# Minibinder mutations against a lettuce Bet v I family protein

The target is a Bet v I/Major latex protein domain-containing protein from Lactuca.

Target sequence: MAQTVNLIGQVEITSGGDVLHDLLRFKPNDIPPMCSNKMYRCDLLSGQRGDVGSTICWNFTNDGKPQASKQIIEAVDEKNHKIVFKVIGGELVEIYKTFTIIFHVEEKGGKKFAIYTYAFEKPDEDVPYPTSLMDFMTTILKEMDENASRK

Starting binder sequence: MSELFFIEVKRNNNEIEAKFYRLIDDKLKKISEKVIEVAESENTRTFEVTLDDGRKIRLIAIIL

Modelled complex:
């Protein structure tokens, strides 16, 4: 059995939970102008946009380097604004044996939170945690929420 | 600033060990807040953490 590590980030949001879910799932190429092109393109590689089983490629710049991440939409739960991306290509699966990204929205006490989880397997204890990528995602989600809320 | 939570899951024979951390300003701090398991499935364990300020958060550990 492999050792699984979870890193969870939480961002308070003011937009509806379906707004951020729909951007990530159905309209990811509306995101670049919301985040100053930190994520600058999401290509559909196979299947239909937003469908479970479809494959996509996110193109983004983190730590001053453009990167690409091939992913499959593994699961969707529309009621909970949840979407699961499994990383199937790119640097993350060269470093980690598996890497899965989970996004969902929780509402607590009249406040809404976007919650993202990086679930991955480390091949050994010397491999660093992807904390800079979580900071990047936190920044992206805040910028998306701010732009979606301005209307 | 956002809060980053960290779960490290190890499988040791037939046992699952989970450790919970808060990542603040590049420092890992072990969570000593109240933590309870609220769901279990074939591939996941879901935990509820009650923070010192009373907020409740859900942490999902995917066990592959």
């Amino acid at each position: 059995m492999a050792q699984t590590v979870n890193l969870i980030g939480q961002v308070e949001i003011t937009s509806g939970g379906d707004v951020l879910h729909d951007l990530l799932r159905f309209k990811p190429n509306d995101i670049p102008p919301m985040c100053s092109n930190k994520m600058y393109r999401c290509d559909l590689l196979s299947g239909q946009r937003g469908d479970v089983g479809s494959t996509i490629c996110w193109n983004f710049t983190n730590d001053g380097k453009p990167q690409a991440s091939k992913q499959i939409i593994e699961a969707v739960d529309e009621k909970n604004h949840k979407i699961v991306f499994k990383v199937i290509g790119g640097e993350l699966v060269e470093i980690y044996k598996t890497f899965t990204i989970i996004f969902h929205v929780e509402e607590k006490g009249g406040k809404k939170f976007a919650i993202y989880t990086y679930a991955f397997e480390k091949p050994d204890e010397d491999v660093p945690y992807p904390t800079s990528l979580m900071d990047f995602m936190t920044t992206i989600l805040k910028e998306m929420d701010e732009n979606a809320s301005r209307k | 600033m956002s809060e980053l939570f960290f779960i490290e899951v190890k499988r040791n024979n037939n046992e699952i060990e989970a450790k919970f951390y808060r990542l603040i300003d590049d420092k890992l701090k072990k969570i000593s807040e109240k933590v309870i398991e609220v769901a279990e499935s074939e591939n996941t364990r879901t935990f509820e953490v009650t923070l010192d300020d009373g907020r409740k958060i859900r942490l999902i550990a995917i066990i592959l």

All structures here are computed, and every statement about binding is a prediction drawn from them, not a measurement.

## The binder's first strand

The first mutant carries F6L, in the binder's first strand, where Phe6 rests against target Val5, Leu7 and Tyr129. It is predicted to bind more tightly and becomes the parent sequence. Leu6 keeps Val5 and Tyr129, while in the fifth strand binder Ile60 gains a backbone hydrogen bond to target Thr117 and Ala61 meets target Asn6. The smaller hydrophobic side chain may let the binder settle closer.

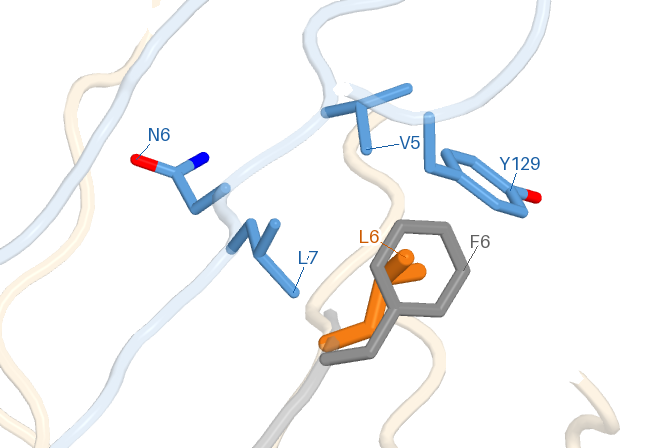
F6L beside target Val5, Leu7 and Tyr129, with the old side chain in gray, the new one in orange and target residues in blue. The close-ups each come from a single predicted structure, whose polar contacts are dashed; only those that persist from model to model count as bonds in the text.

The next mutant combines I7H, E8N and V9T. Binder Ile7 and Val9 pair through their backbones with target Asn6 and Thr4, Ile7 also touches target Ile8, and Glu8 hydrogen-bonds to target Tyr129. Predicted binding is far weaker, with no reliable placement of the binder. Changing three consecutive residues may unsettle the strand pairing, but no single mutation can be blamed.

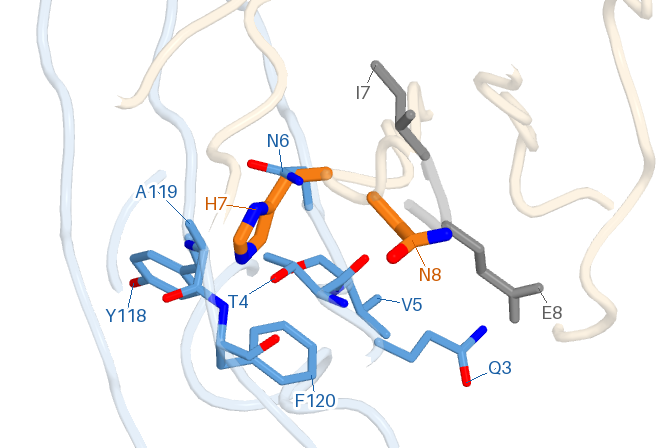
I7H and E8N overlaid on the parent's pose, near target Thr4, Val5 and Asn6.

L6Q and R11D replace binder Leu6, which lies against target Val5 and Tyr129, and Arg11, whose backbone pairs with target Ala2. Together they are predicted to impair binding severely, and the model finds no dependable complex. A polar glutamine probably suits that hydrophobic patch poorly, though the charge reversal at position 11 could also contribute.

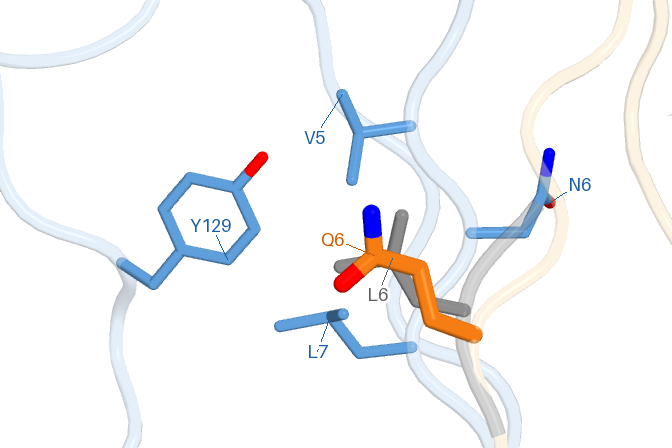
L6Q with target Val5, Leu7 and Tyr129.

## The helix contact and the strand ends

L4K changes a first-strand leucine touching Met134 in a target helix, and L64N changes the binder's terminal leucine, which rests on target Glu121. This mutant is predicted to bind much more tightly and takes over as the parent sequence. Lys4 lies along target Thr131 and Met134 and forms a salt bridge with Asp135, while Asn64 hydrogen-bonds to target Thr4. Elsewhere, binder Thr44 and Glu48 reach target Lys82 and Lys108. Both new residues plausibly suit their partly polar surroundings, but their contributions cannot be separated.

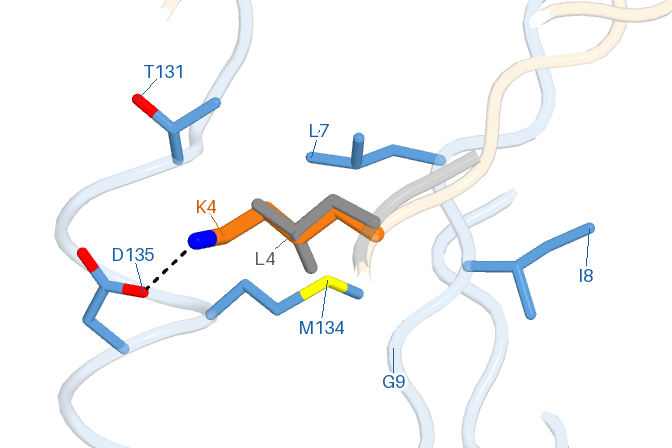
L4K with target Thr131, Met134 and Asp135.

K4I, alone, replaces the lysine that spans target Thr131, Met134 and Asp135. The mutant is predicted to bind far more weakly. Ile4 touches target Leu7 and Met134 without a salt bridge, and more distant contacts disappear, including the bond from binder Glu8 to target Tyr129. The lost charge need not be the cause: isoleucine branches close to the backbone and may shift the strand.

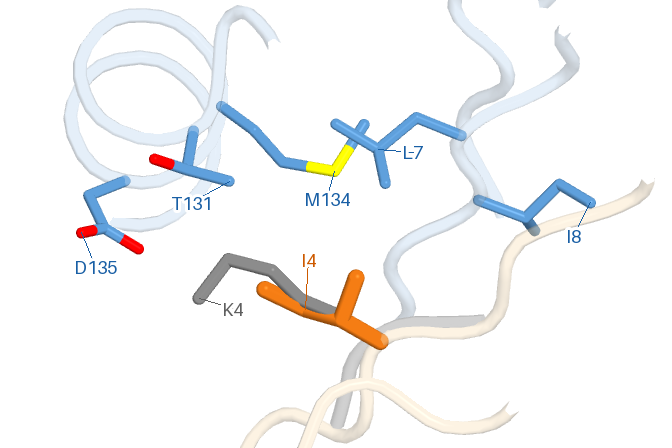
K4I with target Leu7, Met134 and Asp135.

E3L, V9T and I60E come together. Binder Glu3 bonds to target Gln10 through both backbone and side chain, Val9 pairs with and leans on target Thr4, and Ile60 contacts target Ile102, His104 and Thr117. Predicted binding is stronger, so all three are carried forward. Leu3 and Thr9 preserve the strand pairing, Thr9 adds a hydrogen bond to the backbone of Thr4, and Glu60 forms a salt bridge with target Lys82. These polar contacts may outweigh the loss of those made by binder Thr44 and Glu48, though none is tested alone.

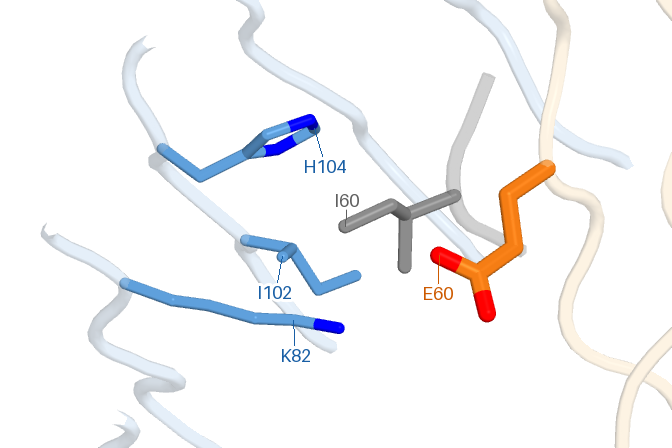
I60E with target Lys82, Ile102 and His104.

Another mutant brings K4P, I57M and A61G. Binder Lys4 engages target Met134 and Asp135, Ile57 only grazes target Gln10 and Lys108, and Ala61 sits against target Asn6. The combination is predicted to impair binding greatly. Pro4 touches target Leu7 and Met134, but neighbouring Leu3 loses its backbone pairing with Gln10, and Met57 and Gly61 make little contact. Proline lacks a backbone NH and tends to distort strands, making it the likeliest cause, although glycine may also loosen the fifth strand.

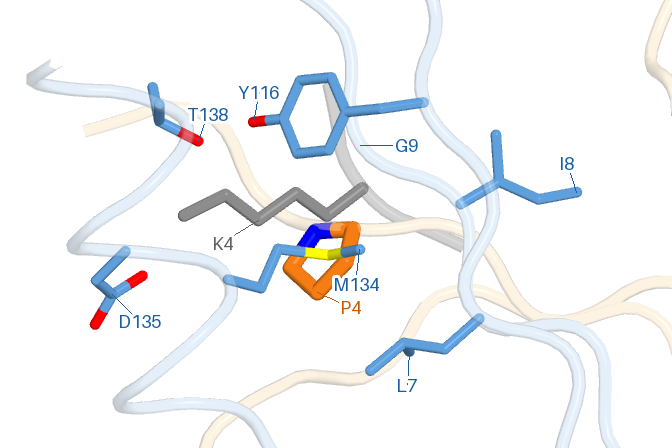
K4P with target Leu7, Met134 and Asp135.

## The paired strand and the sheet face

F5I, L6M and I7M alter the middle of the first strand. Binder Phe5 and Ile7 pair with the backbone of target Ile8 and Asn6, and Leu6 nestles among target Val5, Leu7 and Tyr129. Predicted binding is much weaker, and the binder's position becomes uncertain. All three replacements are hydrophobic, which suggests that side-chain shape matters somewhere in this stretch.

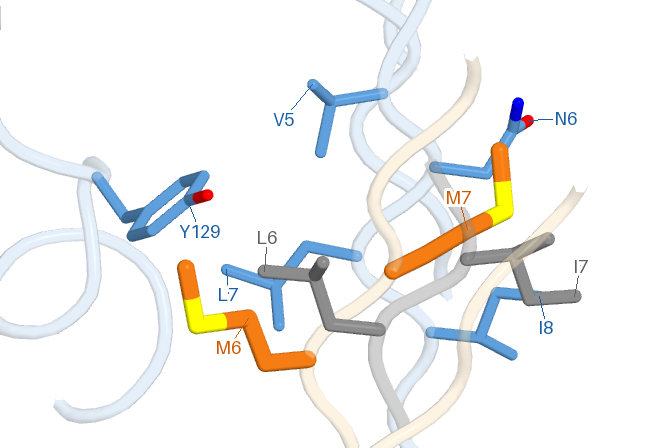
L6M and I7M overlaid on the parent's pose, near target Val5, Asn6, Leu7, Ile8 and Tyr129.

In the fifth strand, R58Q, E60D and I62M are made together. Binder Arg58 brushes target Glu106, Glu60 pairs with target Lys82, and Ile62 covers target Ile102 and Ala119 while making a backbone hydrogen bond to Asn6. Predicted binding is about the same, and the parent sequence stays. Gln58 has no lasting contact, the shorter Asp60 loses the salt bridge, and Met62 keeps the isoleucine's contacts and adds target Thr100. Either the salt bridge is dispensable or extra packing makes up for it.

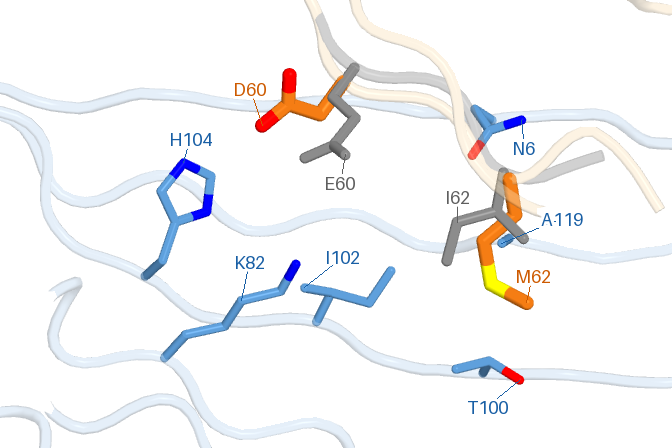
E60D and I62M with target Lys82, Thr100, Ile102 and Ala119.

L6D, K10R and L28Y form the next mutant. Binder Leu6 contacts target Val5, Leu7 and Tyr129, Lys10 skims target Met1 and Ala2, and third-strand Leu28 also leans on Tyr129. The mutant is predicted to bind far more weakly, with no trustworthy arrangement of the chains. Burying aspartate in a hydrophobic patch is probably costly, and the larger Tyr28 could crowd the same area.

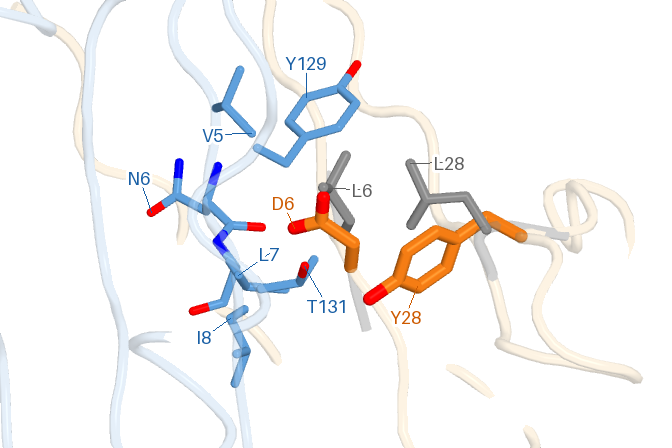
L6D and L28Y overlaid on the parent's pose, near target Val5, Leu7 and Tyr129.

## The rim of the interface and the Tyr129 loop

S2V and K4L change binder Ser2, which touches target Val11, and Lys4, the partner of target Met134 and Asp135. Predicted binding hardly moves, so neither is kept. Val2 adds a contact with target Thr138, while Leu4 only brushes its neighbours. The salt bridge to Asp135 therefore looks optional, unless Val2 compensates.

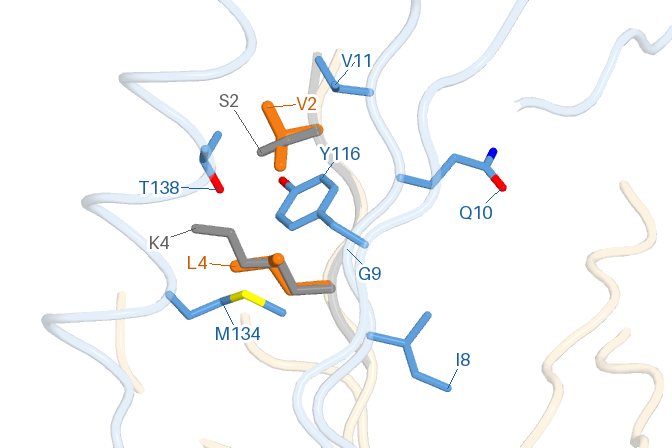
S2V and K4L with target Val11, Met134 and Thr138.

N64R replaces the terminal asparagine, which at this stage hydrogen-bonds to target Thr4 and Glu121. The mutant is predicted to bind about as tightly as the parent sequence, which is retained. Arg64 makes a backbone hydrogen bond to Thr4, bonds to target Thr100 and lies against Glu121. This end seems to accept different polar side chains, with one set of contacts replacing another.

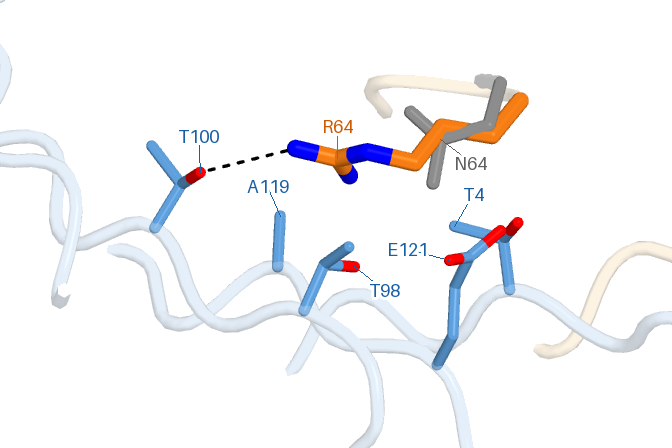
N64R with target Thr4, Thr100 and Glu121.

L28K changes only the third-strand leucine that rests on target Tyr129. It is predicted to impair binding drastically, leaving no credible pose. Because the mutation stands alone, position 28 itself matters. Leucine probably supplies a compact hydrophobic surface for the tyrosine ring, and may also support the binder's own fold, in ways lysine cannot.

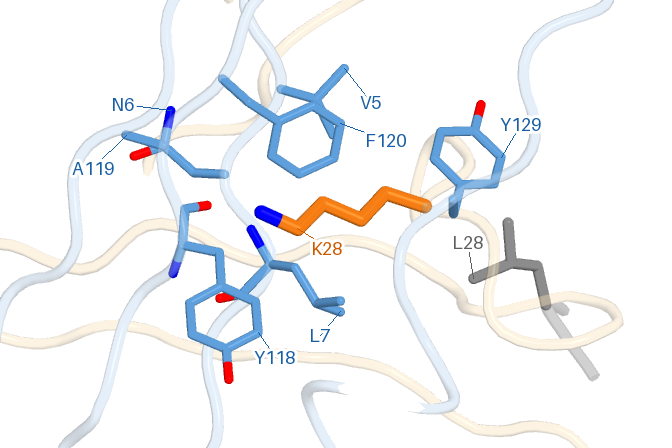
L28K overlaid on the parent's pose, near target Val5, Leu7 and Tyr129.

## Side chains along the first strand

K4R and T9Y replace binder Lys4, at target Met134 and Asp135, and Thr9, which bonds to the backbone of target Thr4 through both its own backbone and its hydroxyl. Predicted binding is weaker. Arg4 keeps the lysine's contacts and Tyr9 keeps the strand pairing, but the hydroxyl bond is gone, as is the contact between binder Leu23 and target Thr131. Losing threonine is a plausible cause, though arginine's bulk may play a part.

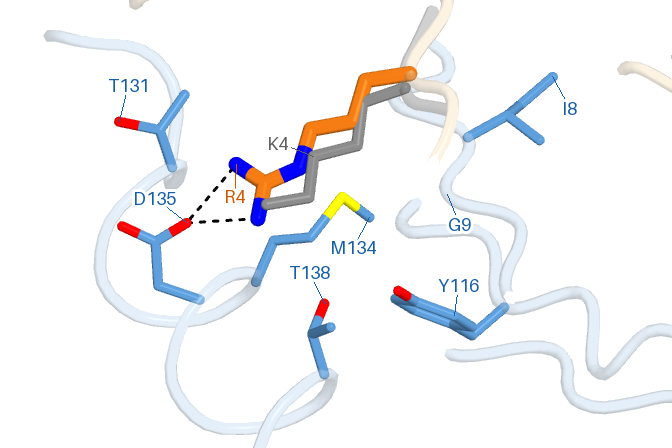
K4R with target Thr131, Met134 and Asp135.

K4L returns, now with I7V. Binder Lys4 again starts with its contacts to target Met134 and Asp135, and Ile7 pairs with the backbone of target Asn6. Predicted binding is essentially unchanged, and the parent sequence stands. Leu4 rests on Met134 and Val7 maintains the pairing. Leucine has now matched lysine alongside two different partner mutations, so the trouble with isoleucine is more likely its shape than its lack of charge.

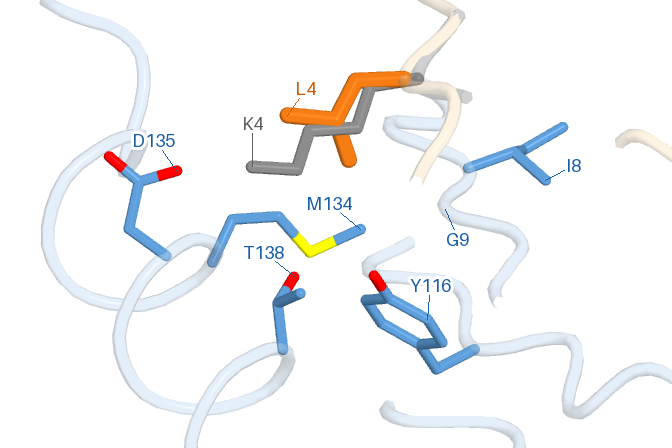
K4L with target Met134, Asp135 and Thr138.

M1S, I7V and R22Q make up another mutant. Binder Met1 lightly touches target Gln10 and Lys142, Ile7 pairs with target Asn6, and second-strand Arg22 has no consistent target contact. The set is predicted to improve binding and is kept. Ser1 remains peripheral, Val7 holds the same backbone pairing, and Gln22 stays clear of the target. The contacts do not explain the gain.

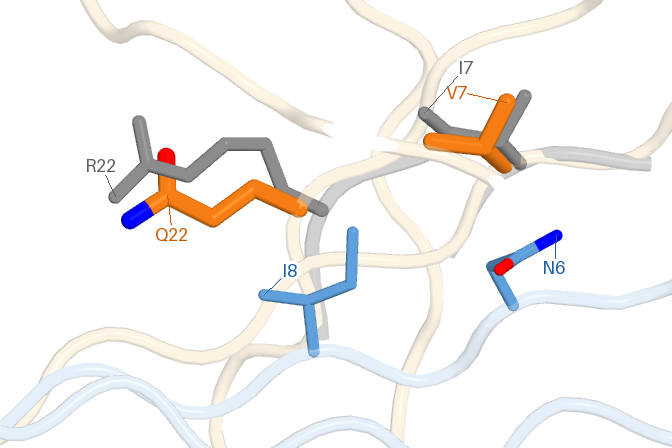
I7V and R22Q, with target Asn6 and Ile8.

## What the target wants from a binder

The best design overall carries M1S, E3L, L4K, F6L, I7V, V9T, R22Q, I60E and L64N. It is predicted to bind much more tightly than the starting binder, with a confidently modelled interface.

Final binder sequence: SSLKFLVETKRNNNEIEAKFYQLIDDKLKKISEKVIEVAESENTRTFEVTLDDGRKIRLEAIIN

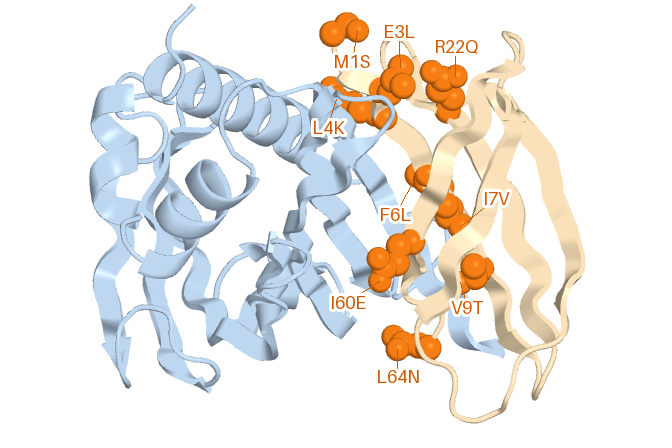
The final complex, with the target in pale blue, the binder in pale orange and side chains that differ from the start as orange spheres.

Above all, the predictions favor an intact strand pairing, with binder positions 3, 5, 7, 9 and 11 bonded to the backbone of target Gln10, Ile8, Asn6, Thr4 and Ala2. Isoleucine or valine suits position 7, and threonine at position 9 offers an extra hydrogen bond. They also favor leucine at binder positions 6 and 28, against the hydrophobic patch around target Val5, Leu7 and Tyr129.

Binder position 4, beside target Met134 and Asp135, accepts lysine or leucine, and its salt bridge appears optional. The fifth strand seems more forgiving: isoleucine or methionine at position 62 covers target Ile102 and Ala119, and glutamate at position 60 can reach target Lys82. Asparagine and arginine serve equally at position 64.

The clearest choices to avoid are isoleucine at position 4 and lysine at position 28, each predicted to weaken binding sharply on its own. Proline at position 4, polar or charged residues at position 6, and wholesale changes to the middle of the paired strand also look unfavorable, though that evidence comes only from combined mutations.